Biochemist: The target is dCMP deaminase from Mesangiospermae: MIVRYLSWDDYFMAIAFLSAERSKDPNRQVGACLVSESGIILGIGYNGFPRGCSDDDLPWAKKSLTGNPLETKYPYVCHAEVNTILNTNHASANGQRLYVTMFPCNECAKIIIQSGVKEVIYFVEKRLDNSDTIYAASRKLLSMANVSVRKHQPEMSQILIKFGER

The starting minibinder is: SRMLAFVITYVDDDKLNPEIQKKVVAEIRRLAEDLAAELGGVPQVVLFYSNDDPDDPDRKLHYAIIIVYARPGDDN

Here is the predicted structure of the unmutated complex.
Amino acid sequence: MIVRYLSWDDYFMAIAFLSAERSKDPNRQVGACLVSESGIILGIGYNGFPRGCSDDDLPWAKKSLTGNPLETKYPYVCHAEVNTILNTNHASANGQRLYVTMFPCNECAKIIIQSGVKEVIYFVEKRLDNSDTIYAASRKLLSMANVSVRKHQPEMSQILIKFGER
Amino acid sequence: SRMLAFVITYVDDDKLNPEIQKKVVAEIRRLAEDLAAELGGVPQVVLFYSNDDPDDPDRKLHYAIIIVYARPGDDN
């Protein structure tokens, strides 16, 4: 390796990815990391059900076998961006950067804007034919609110962390 | 089971075609197997594509997560 330490962008995005690994969603794990202007991590989060709402009692399914939308995750799940912004103890998100593994939907964009986040750094975005309006609306809202949006360009092709070798 | 290793592998999707993508996936799976053998664990590979349709021939691989877990009964 040429680099002996991670760049800040690689570091914060990797934290978002590690946070995503806490998600119990079997189909789509998303993580996020909220960072101050000075580089302090203000919050981390991942998609999951609200506090006090047990995974044993709520469904992770994407589809209902009986056509009942209450048998899917969608009415219940909280997105990583929301959980991250709400997990902070000490700061408004005003002026802060949000690292998120997937481009935010329009509902998350509203919360990102209202919290005062100034920049969104994402890794991937979902290619969607039939839900283009959701992500088009997200981009429009973020642009109108002067929230900077950029795709993370990793400097390293791979990040490896080994545990338990001591 | 406890986690023995965690790997994020980024993929340059601007240069992928279907044949290169198949080779990249095979290399990722080989890395996971080699790492698991080195650590005495069980590999898991998660592949993240541009869309959720596994049958879409135009989907692009964006990144992979490799996790190696301790074998059942090897925990402390």

All structures and outcomes here are computed predictions, untested by experiment.

Is the F6L, V7L variant predicted to bind worse than our reference, the starting design?

Structural biologist: No, they're comparable, so the reference stays. In the binder's first strand, Phe6 lies against target Leu18 and Glu21, and Val7 against target Gln158 and Leu160. The variant has no reliable placement, so the leucines' contacts are unknown.

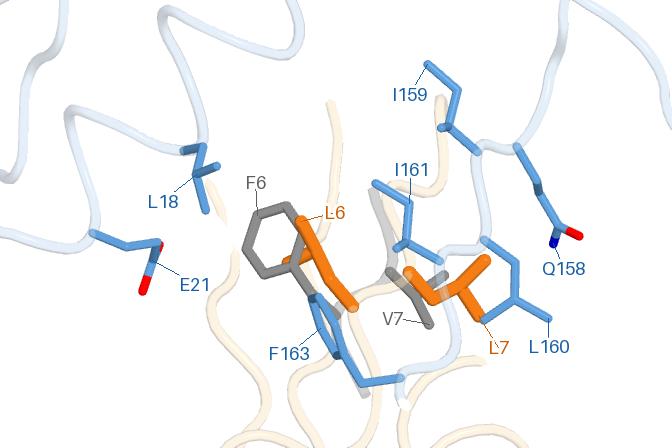
F6L and V7L near target Leu18, Glu21, Gln158 and Leu160, with old side chains gray, new ones orange and target residues blue. These views use one predicted model apiece and draw its polar contacts as dashes; the text goes by what most predictions agree on, which may be fewer bonds.

Biochemist: Claim: Y10V makes a better predicted binder. Agree or disagree?

Structural biologist: Disagree; it ranks worse. Binder Tyr10, also in the first strand, nestles among target Phe17, Phe123, Pro154, Ser157 and Ile159. Valine's position is uncertain, but it is probably too small to span that largely hydrophobic patch.

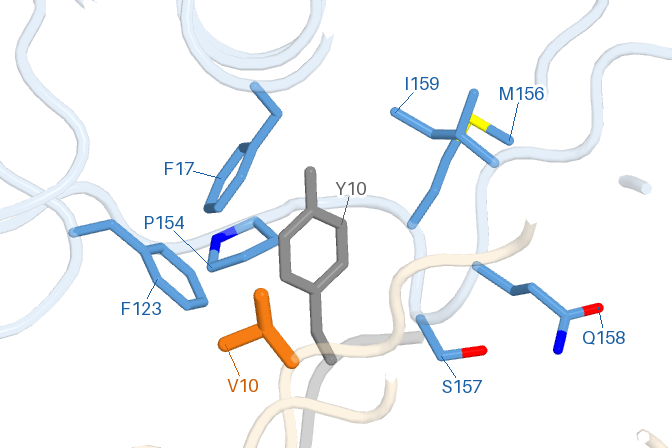
Y10V overlaid on the reference pose, with target Phe17, Phe123 and Pro154.

Biochemist: What is the expected effect of F6R?

Structural biologist: It's expected to diminish binding. Arginine might pair with target Glu21, but no dependable pose supports that. Its charge may suit target Leu18 less well than the old hydrophobic ring.

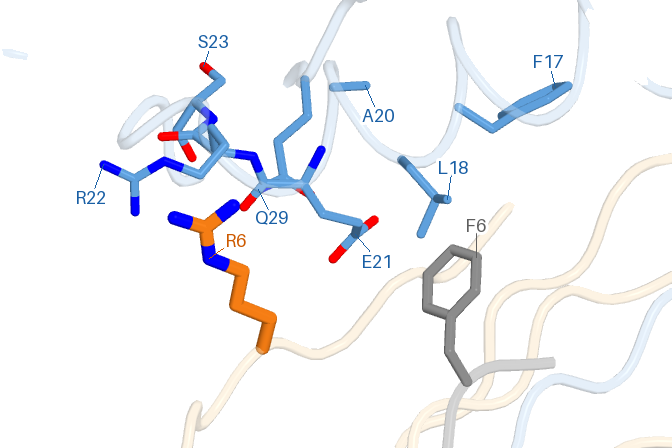
F6R overlaid on the reference pose, with target Leu18 and Glu21.

Biochemist: Does I67Y give the target a stronger predicted partner?

Structural biologist: No, a weaker one. Binder Ile67, in the third strand, only grazes target Glu21. A bulky ring may fit poorly there, though the variant's pose is too uncertain to tell.

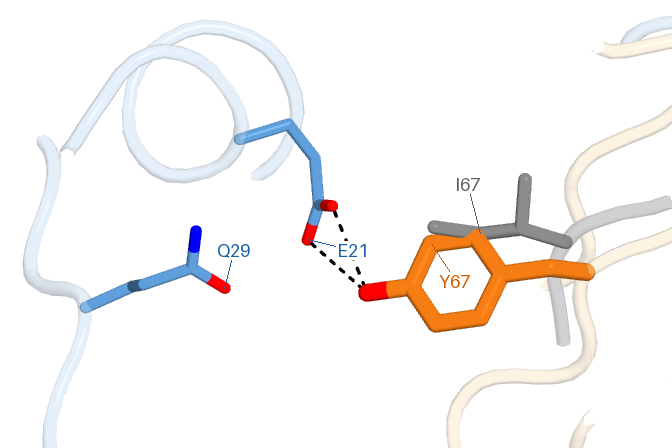
I67Y with target Glu21 and Gln29.

Biochemist: Is L4M modelled to bind less or more avidly than the reference?

Structural biologist: Less avidly. Binder Leu4, in the first strand, shares a backbone hydrogen bond with target Phe163. Methionine could do likewise, and without a trustworthy pose the loss goes unexplained.

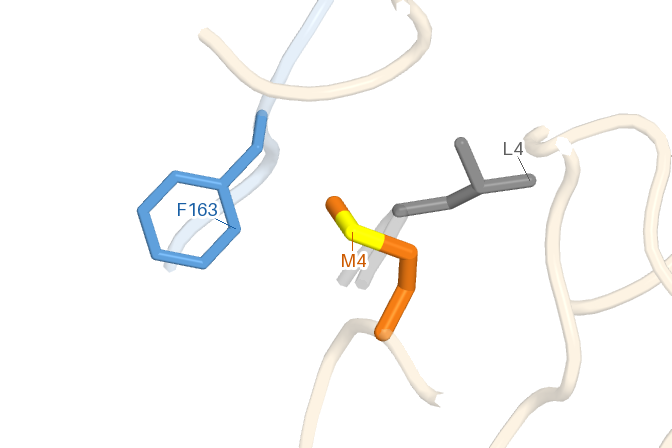
L4M overlaid on the reference pose, with target Phe163.

Biochemist: Is F6I with Y63R predicted to bind worse?

Structural biologist: Yes, worse. The binder gives up two rings: Phe6 against target Leu18 and Glu21, and third-strand Tyr63 against target Phe17 and Phe123. Lost packing is plausible, but the new contacts are unresolved, and neither replacement can be blamed alone.

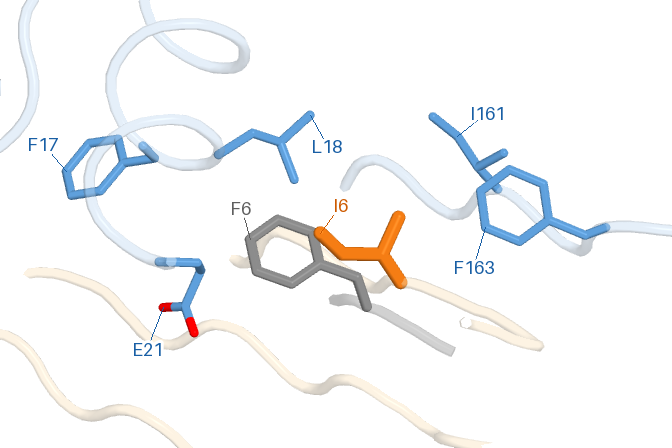
F6I with target Phe17, Leu18 and Glu21.

Biochemist: Claim: L31Q with H62Y improves predicted binding. Agree?

Structural biologist: Disagree; it's about equal. In the binder's first helix, Leu31 brushes target Gln158, whereas Gln31 hydrogen-bonds to it. In the third strand, either ring at position 62 rests on target Val124. The new bond may merely replace one to water.

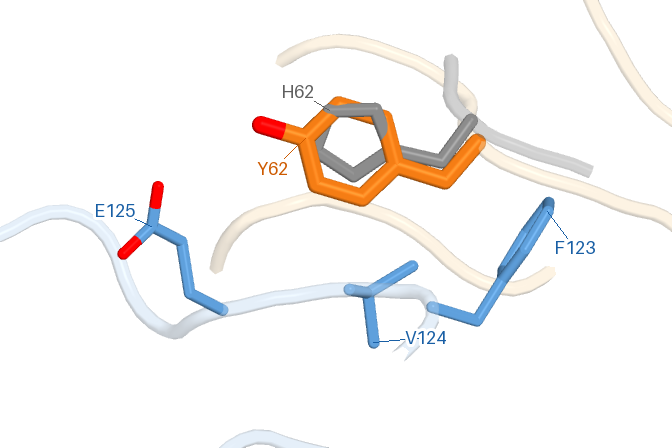
H62Y with target Phe123, Val124 and Glu125.

Biochemist: What should I expect from Y10E with E38D?

Structural biologist: Weaker predicted binding, with no settled pose. Glutamate puts charge where binder Tyr10 meets hydrophobic target residues, while the shorter aspartate may strain the salt bridge from the binder's helical Glu38 to target Lys162. Either could contribute.

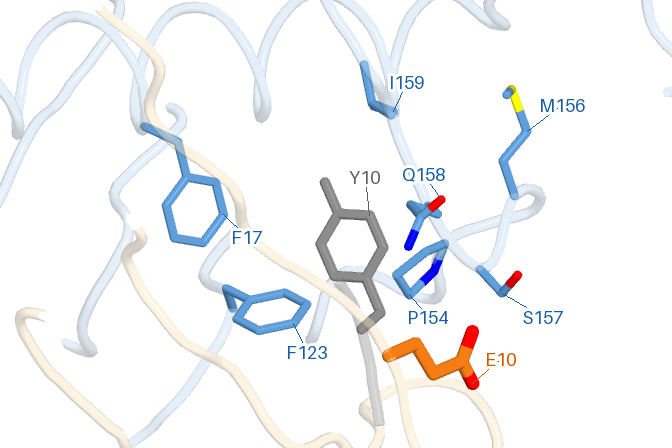
Y10E overlaid on the reference pose, with target Phe17, Phe123 and Ile159.

Biochemist: Does L39F with Y63I make a stronger predicted partner?

Structural biologist: No, a weaker one. Binder Leu39, in the first helix, has no consistent target contact, while binder Tyr63 meets target Phe17 and Phe123. Both variants lacking that tyrosine fare worse, suggesting its ring matters, but each carries another replacement and neither is placed reliably.

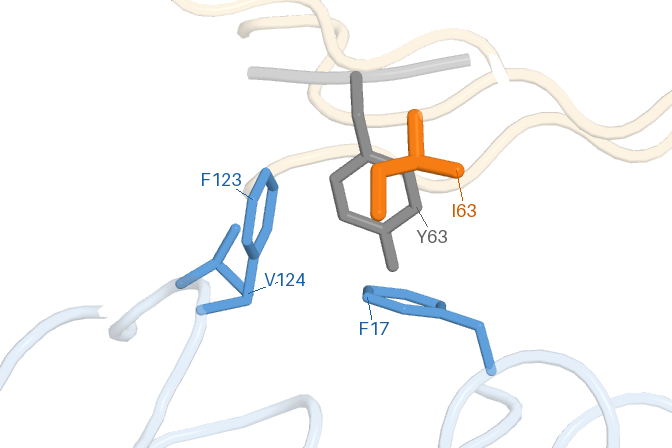
Y63I with target Phe17, Phe123 and Val124.

Biochemist: Is D56P computed to bind less or more avidly?

Structural biologist: About equally, so the start remains the reference. Binder Asp56, in a loop, forms a salt bridge with target Arg127, and proline makes no lasting contact. That bridge appears dispensable.

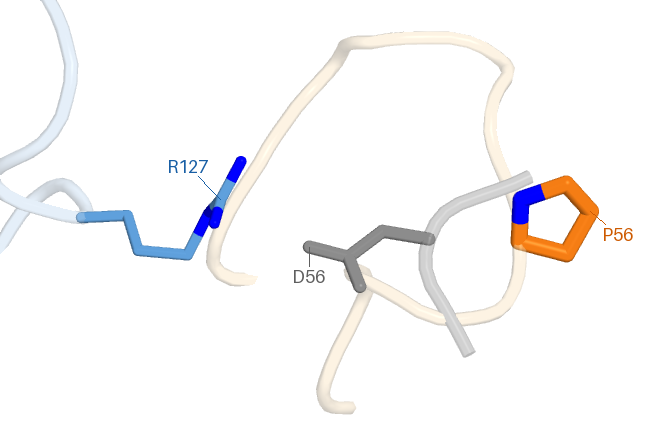
D56P with target Arg127.

Biochemist: Is F6L with I67R predicted to bind worse?

Structural biologist: No, far better, and it becomes the reference. Where binder Ile67 hardly reaches target Glu21, Arg67 forms a salt bridge with it and hydrogen-bonds to target Gln29. Binder Leu6 loses target Leu18 but keeps the packing against Glu21 and the backbone bond to Ile161. Target Gln158 trades a hydrogen bond from binder Thr9 for packing with binder Tyr10.

A long, positive side chain plausibly suits this acidic, polar spot. F6L brings no gain alongside V7L, which also points toward arginine, but neither replacement appears alone, so the pair shares the credit.

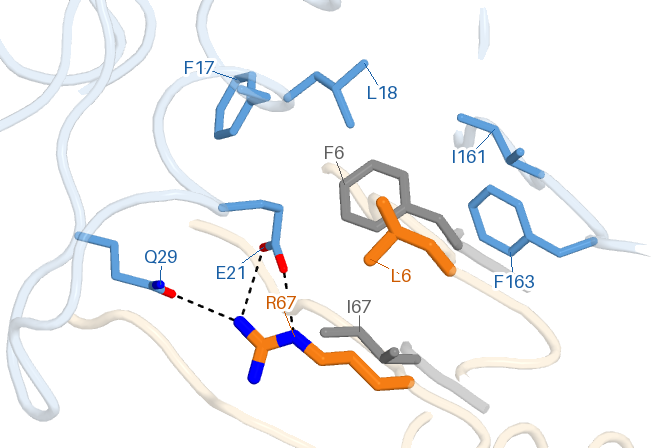
F6L and I67R with target Leu18, Glu21, Gln29 and Ile161.

Biochemist: Claim: adding S50D gives a better predicted binder. Agree or disagree?

Structural biologist: Disagree; it's about equal and isn't kept. Binder Ser50, in a loop, skims target Glu125, Lys126 and Arg127. Aspartate engages that arginine through packing, a backbone hydrogen bond and a salt bridge, and binder Asp56 bridges to it too. The cost of stripping water from these charges may cancel the gain, as may binder Arg2 approaching the like-charged target Arg166.

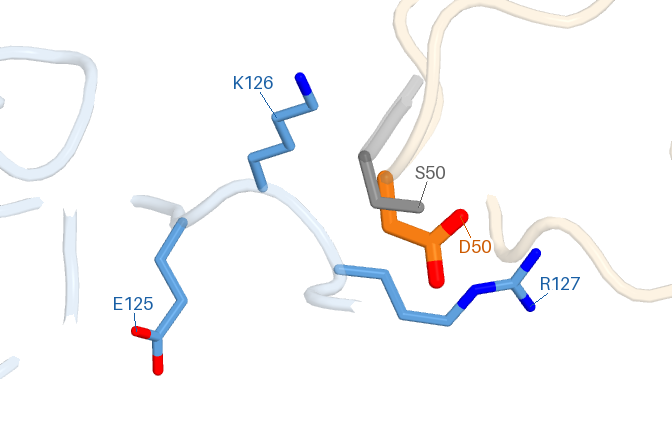
S50D with target Glu125, Lys126 and Arg127.

Biochemist: What is the expected effect of I8Y?

Structural biologist: It's expected to diminish binding greatly. Like Ile8 in the binder's first strand, tyrosine contacts target Phe17 and pairs with the Ile159 backbone. It adds hydrogen bonds to the target backbone at Phe17 and Leu18, and binder Thr9 regains target Gln158. However, binder Tyr10 loses its packing against target Phe17, Gln158 and Ile159. The larger residue seems to dislodge a more valuable neighbour.

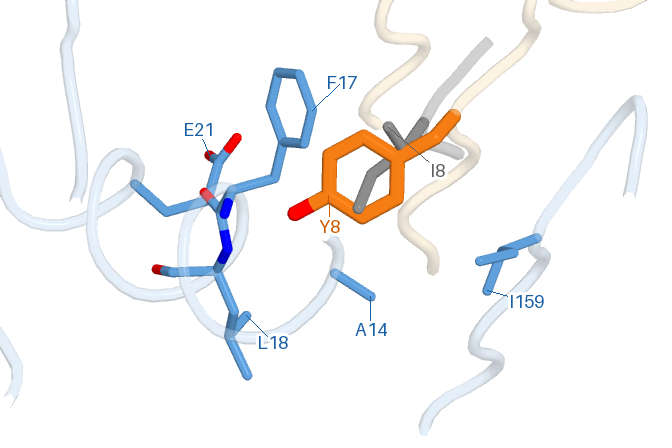
I8Y with target Phe17, Leu18 and Ile159.

Biochemist: Does F48G give the target a stronger predicted partner?

Structural biologist: Yes, a stronger one, and it is the new reference. Phe48, in the binder's second strand, leans on target Arg28, which glycine scarcely touches. Binder Ser50 gains a backbone hydrogen bond to target Lys126 and binder His62 reaches target Phe123, although binder Tyr10 loses target Gln158. Removing the ring may let this region settle closer.

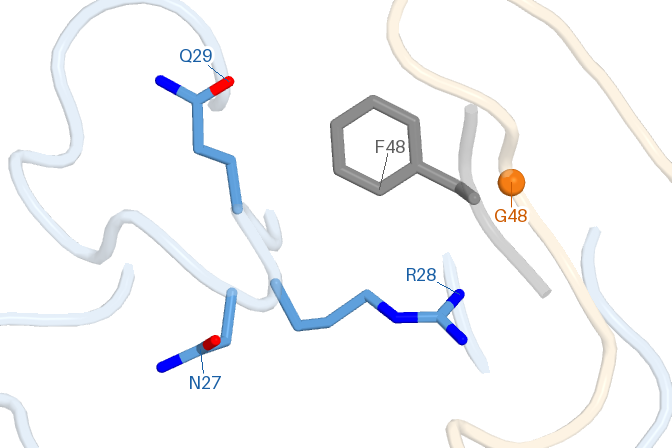
F48G with target Asn27, Arg28 and Gln29.

Biochemist: Is D13P modelled to bind less or more avidly?

Structural biologist: More avidly, so it joins the reference. Both aspartate and proline in this binder loop make only glancing contact with target Lys151, so contacts don't explain the gain. Proline might stiffen the loop in a useful shape.

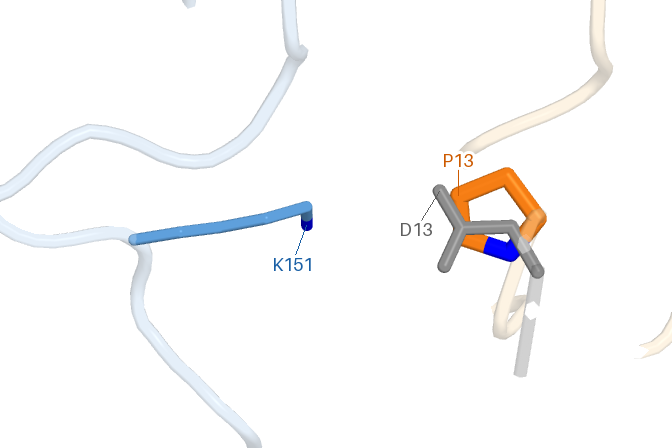
D13P with target Lys151.

Biochemist: Is L6S with I8V predicted to bind worse?

Structural biologist: Yes, far worse. Binder Leu6 now sits against target Glu21 and Phe163, and serine swaps that packing for a hydrogen bond to Glu21. Binder Val8 still touches target Phe17, both backbone bonds persist, and binder Asp56 gains a bridge to target Arg127. Two smaller side chains probably bury less hydrophobic surface, though their effects can't be separated.

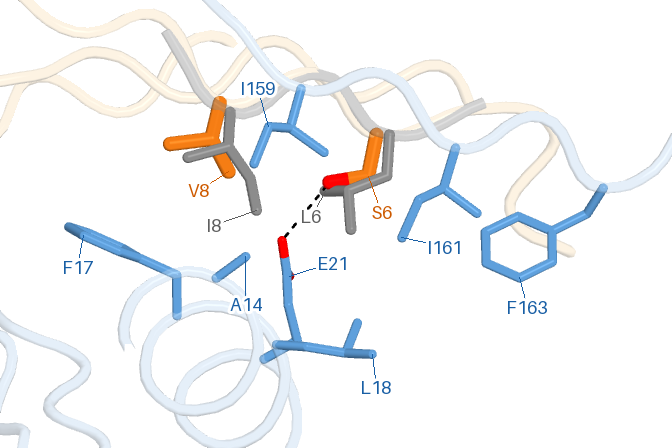
L6S and I8V with target Phe17, Glu21 and Phe163.

Biochemist: Which design ranks best overall?

Structural biologist: The one carrying F6L, D13P, F48G and I67R, predicted to bind far better than the start, with a confidently modelled interface: SRMLALVITYVDPDKLNPEIQKKVVAEIRRLAEDLAAELGGVPQVVLGYSNDDPDDPDRKLHYAIIRVYARPGDDN

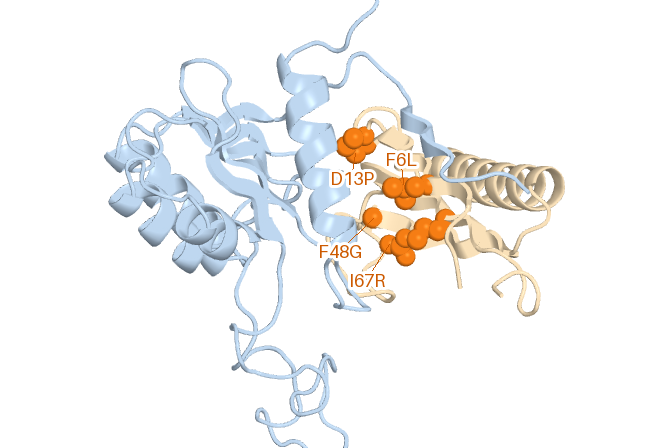
The final complex, target pale blue and binder pale orange, with side chains that differ from the start as orange spheres.

Biochemist: What does this target want from a binder?

Structural biologist: The predictions favor a strand whose residues 4, 6, 8 and 10 pair with the target backbone at Phe163, Ile161, Ile159 and Ser157. On the binder, they favor leucine over methionine at 4, medium hydrophobic side chains at 6 and 8, and tyrosine at 10, and probably 63, to cover target Phe17 and Phe123.

Around that core, they favor binder Arg67 facing target Glu21 and Gln29, in combination with binder Leu6, plus glycine at 48 and proline at 13. The best design also retains binder Glu38 opposite target Lys162.

They disfavor arginine at binder position 6, tyrosine at 8 or 67, valine at 10, and shrinking 6 and 8 together. Extra polar contacts with target Arg127 or Gln158 bring no clear predicted benefit, and new hydrogen bonds don't appear to repay lost packing in the core.